The target was a RidA family protein: MTTQRLTRVPAPVVPGISDSVIDTATGLVYVSGVYVPVPEDFARSTELTFRALEEALVRAGTDLSHLVRVNVYVKHLDEEKLQTYRRVRDSIISAEHMPASTLVGVHSLYNHATIEIDAIAVL

The starting nanobody: QVQLVESGGGLVQAGGSLRLSCAASGYTDSTRIYGWFRQAPGKEREGVAAMLTSNGETLYADSVKGRFTISRDKGKNTVYLQMDSLKPEDTATYYCAALVGSYTAGGYFQWGQGTQVTVSS

Here is the predicted structure of the unmutated complex.
Amino acid sequence: MTTQRLTRVPAPVVPGISDSVIDTATGLVYVSGVYVPVPEDFARSTELTFRALEEALVRAGTDLSHLVRVNVYVKHLDEEKLQTYRRVRDSIISAEHMPASTLVGVHSLYNHATIEIDAIAVL
Amino acid sequence: QVQLVESGGGLVQAGGSLRLSCAASGYTDSTRIYGWFRQAPGKEREGVAAMLTSNGETLYADSVKGRFTISRDKGKNTVYLQMDSLKPEDTATYYCAALVGSYTAGGYFQWGQGTQVTVSS
Repeated sequence: MTTQRLTRVPAPVVPGISDSVIDTATGLVYVSGVYVPVPEDFARSTELTFRALEEALVRAGTDLSHLVRVNVYVKHLDEEKLQTYRRVRDSIISAEHMPASTLVGVHSLYNHATIEIDAIAVL
Repeated sequence: QVQLVESGGGLVQAGGSLRLSCAASGYTDSTRIYGWFRQAPGKEREGVAAMLTSNGETLYADSVKGRFTISRDKGKNTVYLQMDSLKPEDTATYYCAALVGSYTAGGYFQWGQGTQVTVSS
């Protein structure tokens, strides 16, 4: 008898990564980093990246109200970007559903993205 | 997979116009973004214009807003960049790009070979 603890939402194109992984024993969902590489408009990029995260969560059977933790990676982080990020986040996630968070600056993100977010959620 | 071929680059006087074309072949319905990027010598490649396939929304770098327009002809599988009021600082190699599949690293970003745009003063 074989029991699969992990359910994988596969990447649709590129091997070597899952879009998300569900631990069926805990109900925890681990979401790969999402990014939306559009021309520079940090507020809009942040909004689109949260929408991409929501899409990934829905494909895994959950949503933004079930976030446990996010890690946020910002290219060339500064005070203006930090304040913009907070404003956009607050417009999308209600205060009673706010996840644990780490936000850091990075030198670069792949495919010229300005922000990337990975997450842990619960089913 | 998706292949992208740009055309329409060239030499133009400041204040002039060019229209770039990007023919997509091997195309799949899973393309999420079509975009135009540019790279000047010694500079990082930067996004210029993008179109989200889900709703047709377009986004532009501040440096080109009001001057450049991205558009798409689904029937011809072709993406365009209309560039008006060109400036010498627009001189660069322009790349068509497509994000396919997923907004994670499980998608992929396809690049064209690039087309040169040179704007003389």

All structures and binding changes here came from a computational model judging predicted interfaces, and none was measured.

The first trial put serine in place of the binder's Tyr103 (numbering is sequential along each chain). This CDR3 tyrosine lay against target Tyr35, Val36 and Ala52 and shared a backbone hydrogen bond with Tyr35. Computed binding went down sharply. Serine only grazed the target and the binder shifted, suggesting that the large ring had helped seat the loop.

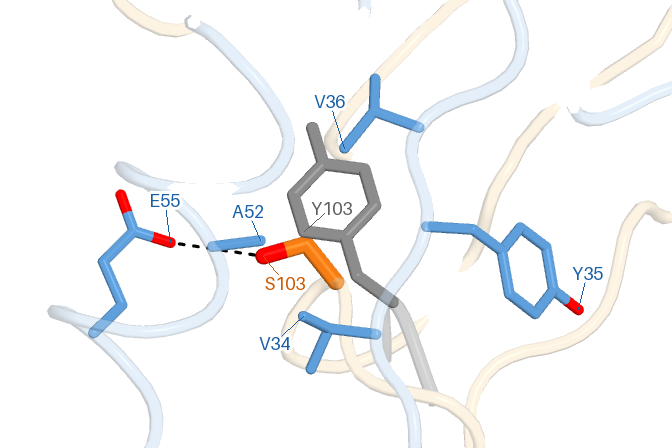
Serine (orange) in place of Tyr103 (gray), with target Tyr35, Val36 and Ala52 in blue. Only one of the repeated predictions is pictured each time, with dashes for its possible hydrogen bonds; the discussion ignores those that don't recur across predictions.

Next came arginine in place of Ser102, glutamate in place of Thr104 and leucine in place of Tyr108, all in CDR3. Ser102 and Thr104 had hydrogen-bonded to target Asp19, while Tyr108 covered target Val13 and Val14. The variant came out far behind in the prediction. Arginine sat near target Arg59 and glutamate near Asp19, so repulsion between like charges probably contributed.

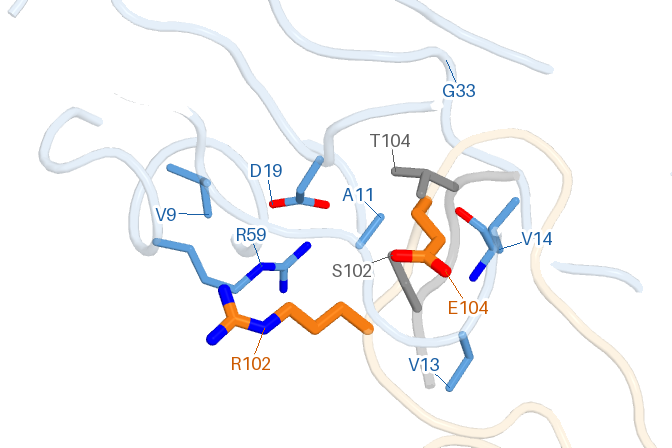
Arginine at 102 and glutamate at 104, with target Ala11, Asp19 and Arg59.

The third trial put valine in place of CDR3's Leu99, which touched target Pro37, and isoleucine in place of Ser102, a partner of target Asp19. By the model, this design was much less likely to bind. It could not be placed reliably on the target, leaving the cause unclear, though isoleucine lacks serine's hydrogen-bonding hydroxyl.

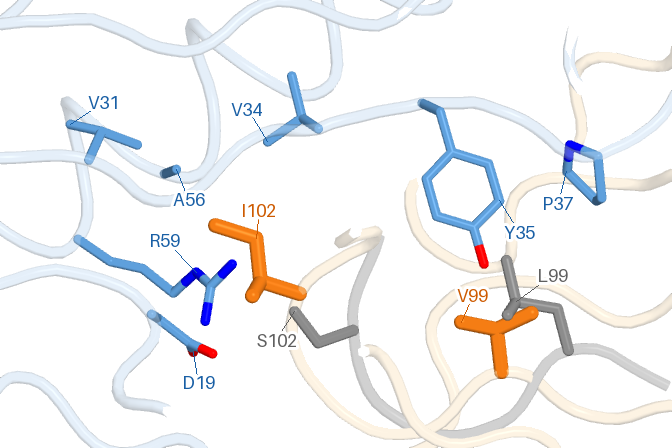
Valine at 99 and isoleucine at 102, with target Asp19 and Pro37.

In CDR1, Arg32 formed a salt bridge with target Glu55. Glutamate in place of Arg32 was paired with serine in place of Thr104, which touched target Asp19 and Ser32. The modelled interaction got weaker. Serine kept the bond to Asp19, although binder Ser102 lost its own, and glutamate found no steady partner. The broken salt bridge was a plausible cost.

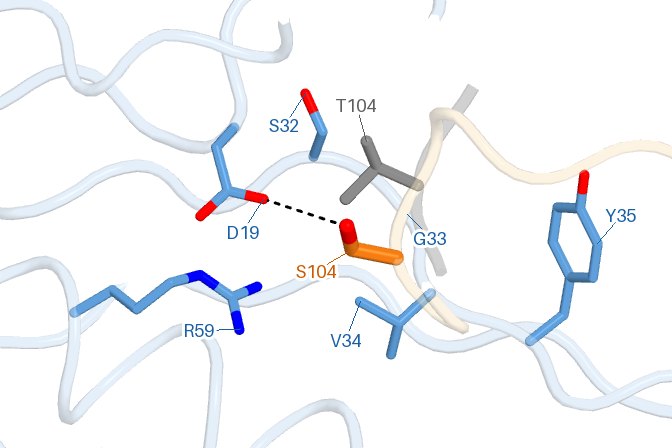
Serine in place of Thr104, with target Asp19 and Ser32.

The fifth trial combined arginine in place of Thr104, leucine in place of Ala105 and aspartate in place of Gly107. Threonine had bonded to target Asp19, and the two small residues had skimmed the surface around target Val14. Computed binding fell steeply. No dependable arrangement emerged, so crowding by the larger side chains was only a guess.

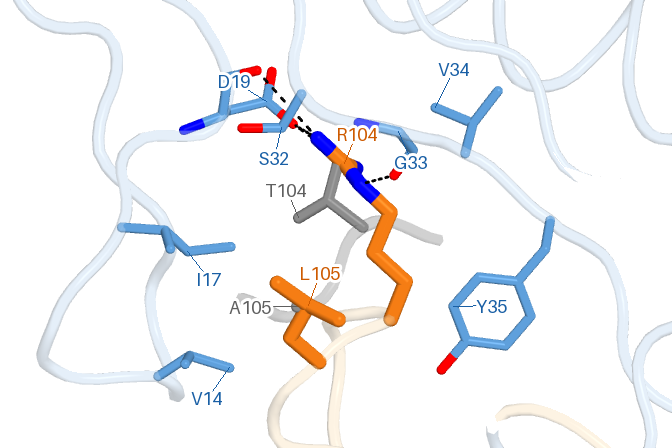
Arginine at 104 and leucine at 105, with target Ile17, Asp19 and Gly33.

Glycine in place of Arg32, the partner of target Glu55, was then tried alone. It was predicted to diminish binding greatly. The salt bridge vanished, as did the bond from binder Ser102 to target Asp19, and new backbone hydrogen bonds from CDR3 apparently could not compensate. Arginine seemed to be an important anchor.

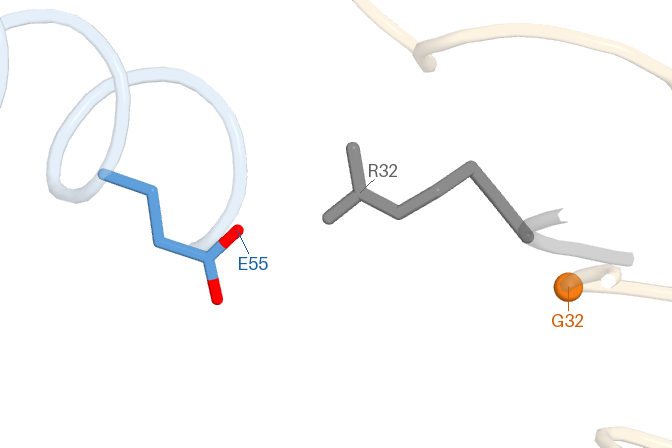
Glycine in place of Arg32, with target Glu55.

The seventh trial put glutamine in place of Gly101, serine in place of Thr104 and proline in place of Tyr108. Glycine had brushed target Pro12 and Val13, threonine had bonded to Asp19, and tyrosine had rested on Val13 and Val14. The modelled interaction became much weaker. Serine still reached Asp19, but glutamine and proline made only faint contact, and some packing on target Pro37 and His112 was lost. Replacing glycine and adding proline may have restricted the loop's shape.

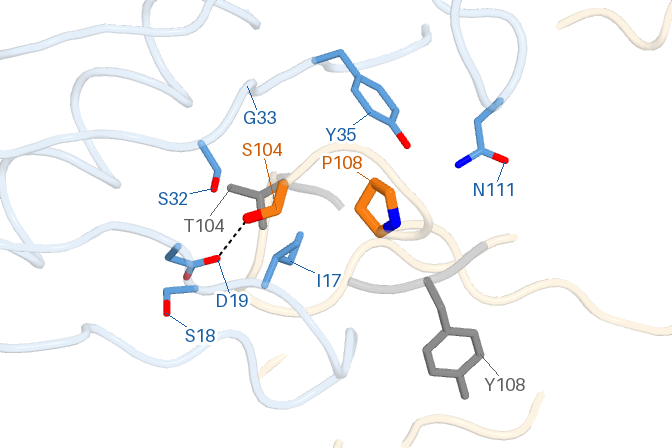
Serine at 104 and proline at 108, with target Ile17, Asp19 and Asn111.

Next was glycine in place of Tyr108, removing the ring that lay on target Val13 and Val14. This came out ahead in the prediction and became the parent sequence, the base for subsequent changes. Glycine made no steady contact, so the contacts did not explain the gain. Perhaps the loop settled more easily with a flexible residue there.

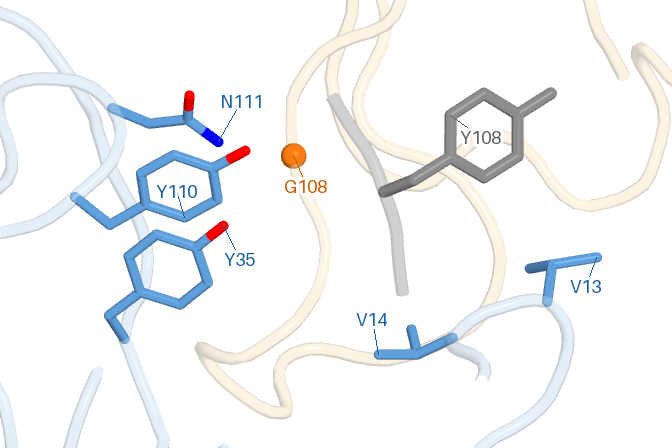
Glycine in place of Tyr108, with target Val13 and Val14.

The ninth trial put glycine in place of Thr104, which bonded to target Asp19 and leaned on Ser32. Computed binding dropped a long way. Glycine formed a backbone hydrogen bond with target Tyr35 while binder Tyr103 lost its own. In this setting, trading one backbone bond for another apparently did not repay the loss of threonine's side chain.

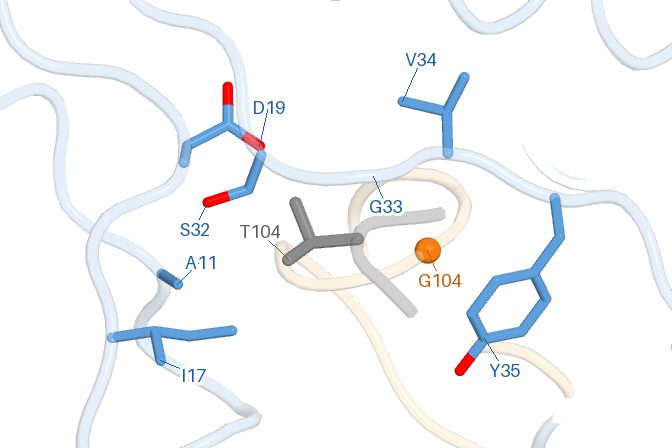
Glycine in place of Thr104, with target Asp19, Ser32 and Tyr35.

Binder Leu99 and Phe109 both touched target Pro37, and Phe109 also met Asn111. Phenylalanine in place of Leu99, with tryptophan in place of Phe109, was predicted to boost binding, and both entered the parent sequence. Phe99 spread across target Tyr35, Pro37 and Asn111, while Trp109 added a hydrogen bond to Asn111's backbone. Broader aromatic packing probably helped, as may new backbone bonds from binder Thr104 and Gly107.

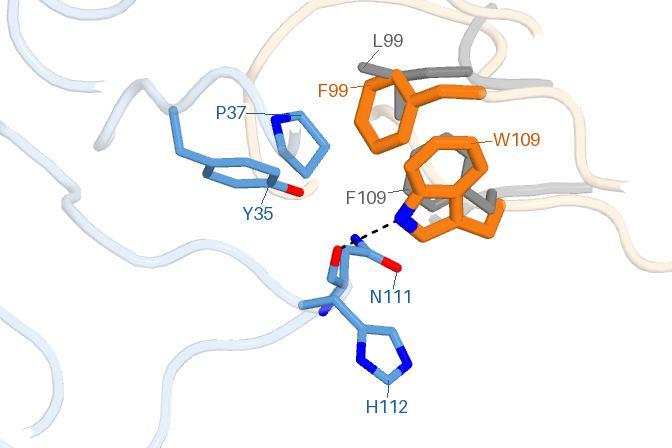
Phenylalanine at 99 and tryptophan at 109, with target Tyr35, Pro37 and Asn111.

The eleventh trial put glycine in place of Thr104, lysine in place of Gly108 and phenylalanine in place of Trp109. Threonine had contacted target Asp19, Ser32 and Tyr35, glycine had grazed Asn111, and tryptophan had engaged Pro37 and Asn111. The modelled interaction got stronger, making this the parent sequence. Binder Gly104 and Ala105 paired backbone to backbone with target Tyr35 and Gly33, and Tyr103 let go of Tyr35. Lys108 rested on target Val14, while Phe109 kept the packing without tryptophan's hydrogen bond. Glycine at 104 had fared badly alone, so its effect seemed to depend on the surrounding loop, though no single change could take the credit.

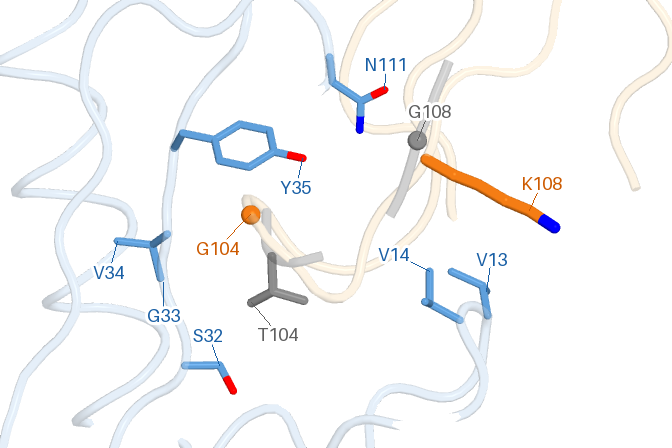
Glycine at 104 and lysine at 108, with target Val14, Gly33 and Tyr35.

Then came arginine in place of CDR2's Leu59, which touched target Val38 and Arg44, and glutamate in place of Phe99, which covered target Tyr35, Pro37 and Asn111. The model rated this design far less likely to bind and gave it no reliable placement. Putting charges at two packing positions, one beside a target arginine, was a possible cause.

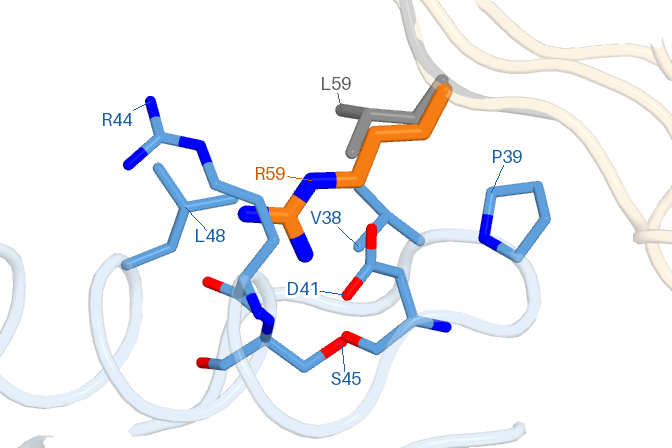
Arginine in place of Leu59, laid onto the parent's pose, with target Val38, Arg44 and Leu48.

The thirteenth trial put proline in place of Tyr103, by now resting on target Val36 and Ala52. Computed binding went down. Proline touched Ala52 and Glu55 on the target's helix but no longer reached Val36, suggesting that its small ring could not span the patch as tyrosine had.

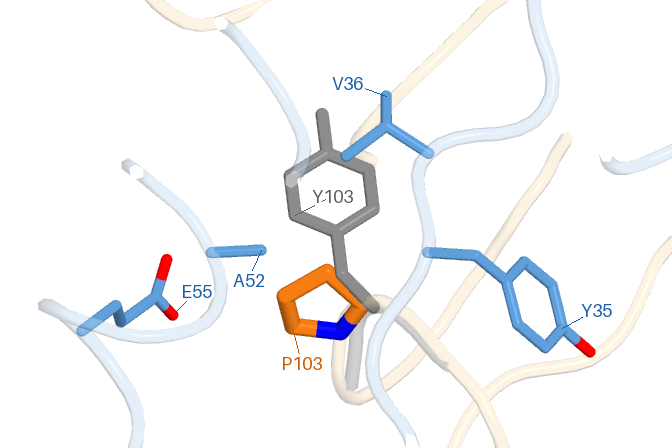
Proline in place of Tyr103, with target Val36, Ala52 and Glu55.

Aspartate in place of Arg32 followed, together with histidine in place of Tyr103. Arginine had paired with target Glu55, and tyrosine had covered Val36 and Ala52. The pair finished far behind in the prediction. Histidine kept Val36 and hydrogen-bonded to Glu55 but left Ala52, while aspartate had no lasting contact. Losing the original salt bridge again looked costly, despite a new one between binder Lys65 and target Asp41.

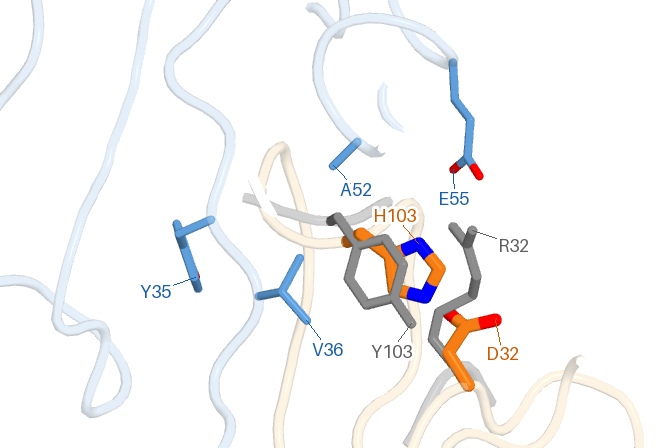
Aspartate at 32 and histidine at 103, with target Val36, Ala52 and Glu55.

The fifteenth trial put glutamine in place of Leu52, asparagine in place of Gly101 and serine in place of Gly107. The CDR2 leucine had sat against target Leu48, and both glycines had skimmed Val13. These changes were predicted to diminish binding severely. Without a trustworthy structure, lost hydrophobic contact could not be told apart from a disturbed CDR3.

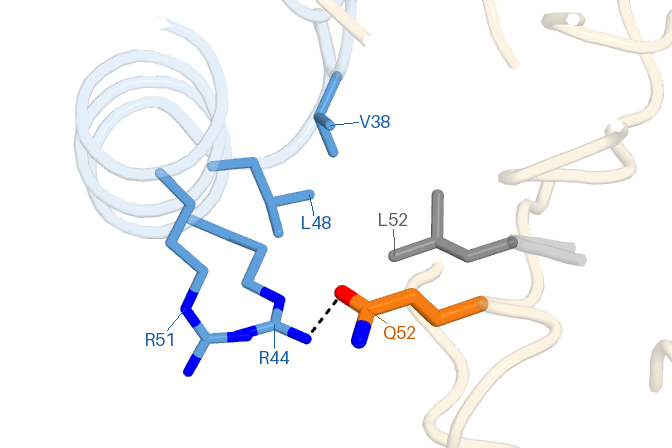
Glutamine in place of Leu52, with target Arg44, Leu48 and Arg51.

Threonine in place of Ser102 was then combined with histidine in place of Gly107. Serine had bonded to target Asp19, and glycine had lightly touched Val13, Val14, Tyr35 and Asn111. The modelled interaction weakened greatly. Threonine met target Arg59 instead of Asp19, and histidine packed against and hydrogen-bonded to Tyr35, but binder Gly104 lost its bonds to that tyrosine. The added bulk may have pushed the loop out of register.

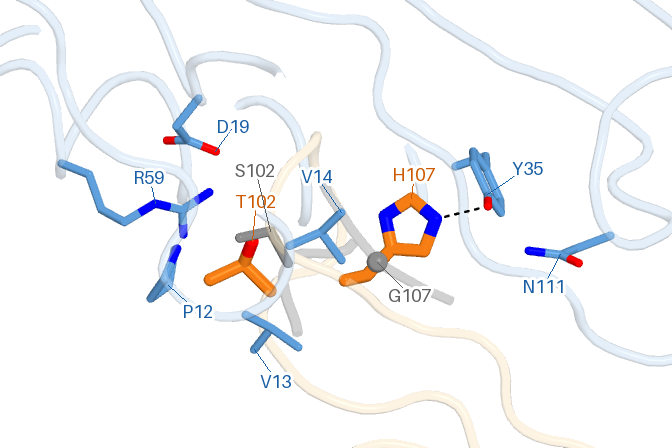
Threonine at 102 and histidine at 107, with target Asp19, Tyr35 and Arg59.

The seventeenth trial put tyrosine in place of Ile33, a CDR1 residue lying against target Pro37. By the model, the variant was less likely to bind. Tyrosine hydrogen-bonded to Pro37's backbone and reached Val38, yet binder Leu59 lost contact with target Arg44. The larger ring possibly gained its contacts at a neighbour's expense.

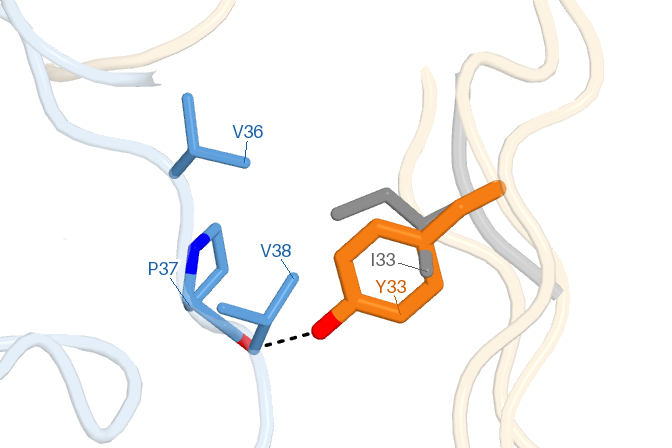
Tyrosine in place of Ile33, with target Pro37 and Val38.

Another trial put aspartate in place of Leu52, which touched target Leu48, and isoleucine in place of Ala105, whose backbone paired with target Gly33. Computed binding went far down. Isoleucine preserved that pairing and added contact with target Ile17, whereas aspartate held on to nothing steadily. A charge facing hydrophobic Leu48 was the likelier problem, though neither change was tested alone.

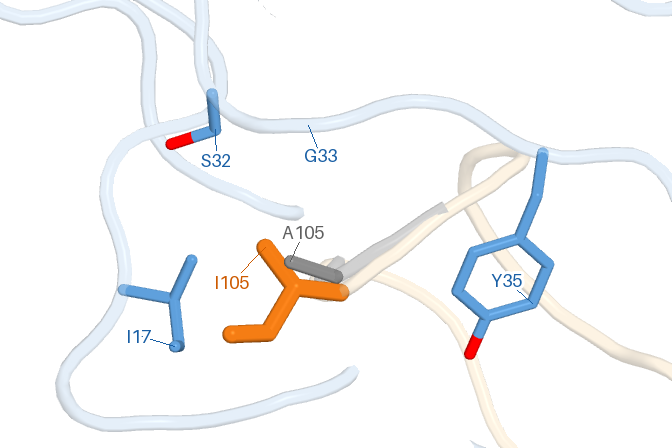
Isoleucine in place of Ala105, with target Ile17 and Gly33.

The best design overall came from the eleventh trial: QVQLVESGGGLVQAGGSLRLSCAASGYTDSTRIYGWFRQAPGKEREGVAAMLTSNGETLYADSVKGRFTISRDKGKNTVYLQMDSLKPEDTATYYCAAFVGSYGAGGKFQWGQGTQVTVSS

It carried phenylalanine in place of Leu99, glycine in place of Thr104 and lysine in place of Tyr108. It came out far ahead of the starting nanobody in the prediction, with a confidently modelled interface.

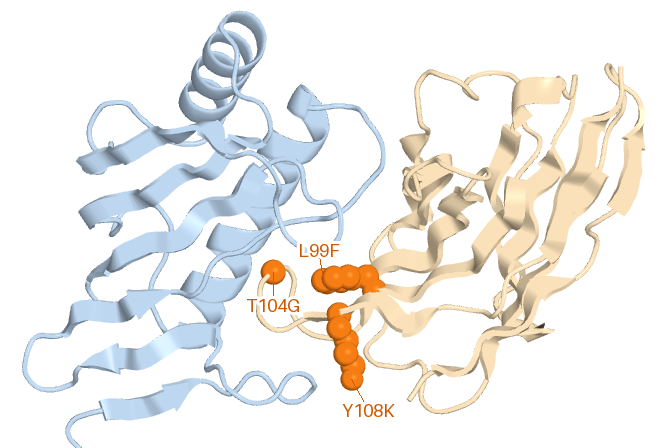
The final complex, with the target pale blue, the binder pale orange and side chains that differ from the start as orange spheres.

Against this target, the predictions favored a CDR3 that laid its backbone along target Gly33 and Tyr35, with aromatic residues nearby: phenylalanines at 99 and 109 over target Pro37 and Asn111, and tyrosine at 103 across Val36 and Ala52. The best loop stayed small at 101, 104, 105 and 107 and kept serine at 102 for target Asp19. Glycine at 104 succeeded only alongside other changes, and position 108 did not need a ring. Elsewhere, the preferred design had arginine at 32 for target Glu55, an untested glutamate at 57 for Arg44, and aliphatic side chains at 33, 52 and 59 for Pro37, Leu48 and Val38, respectively. The predictions went against designs that removed binder Arg32, shrank Tyr103, set like charges together, made positions 52, 59 or 99 polar, or added bulk at the expense of existing contacts.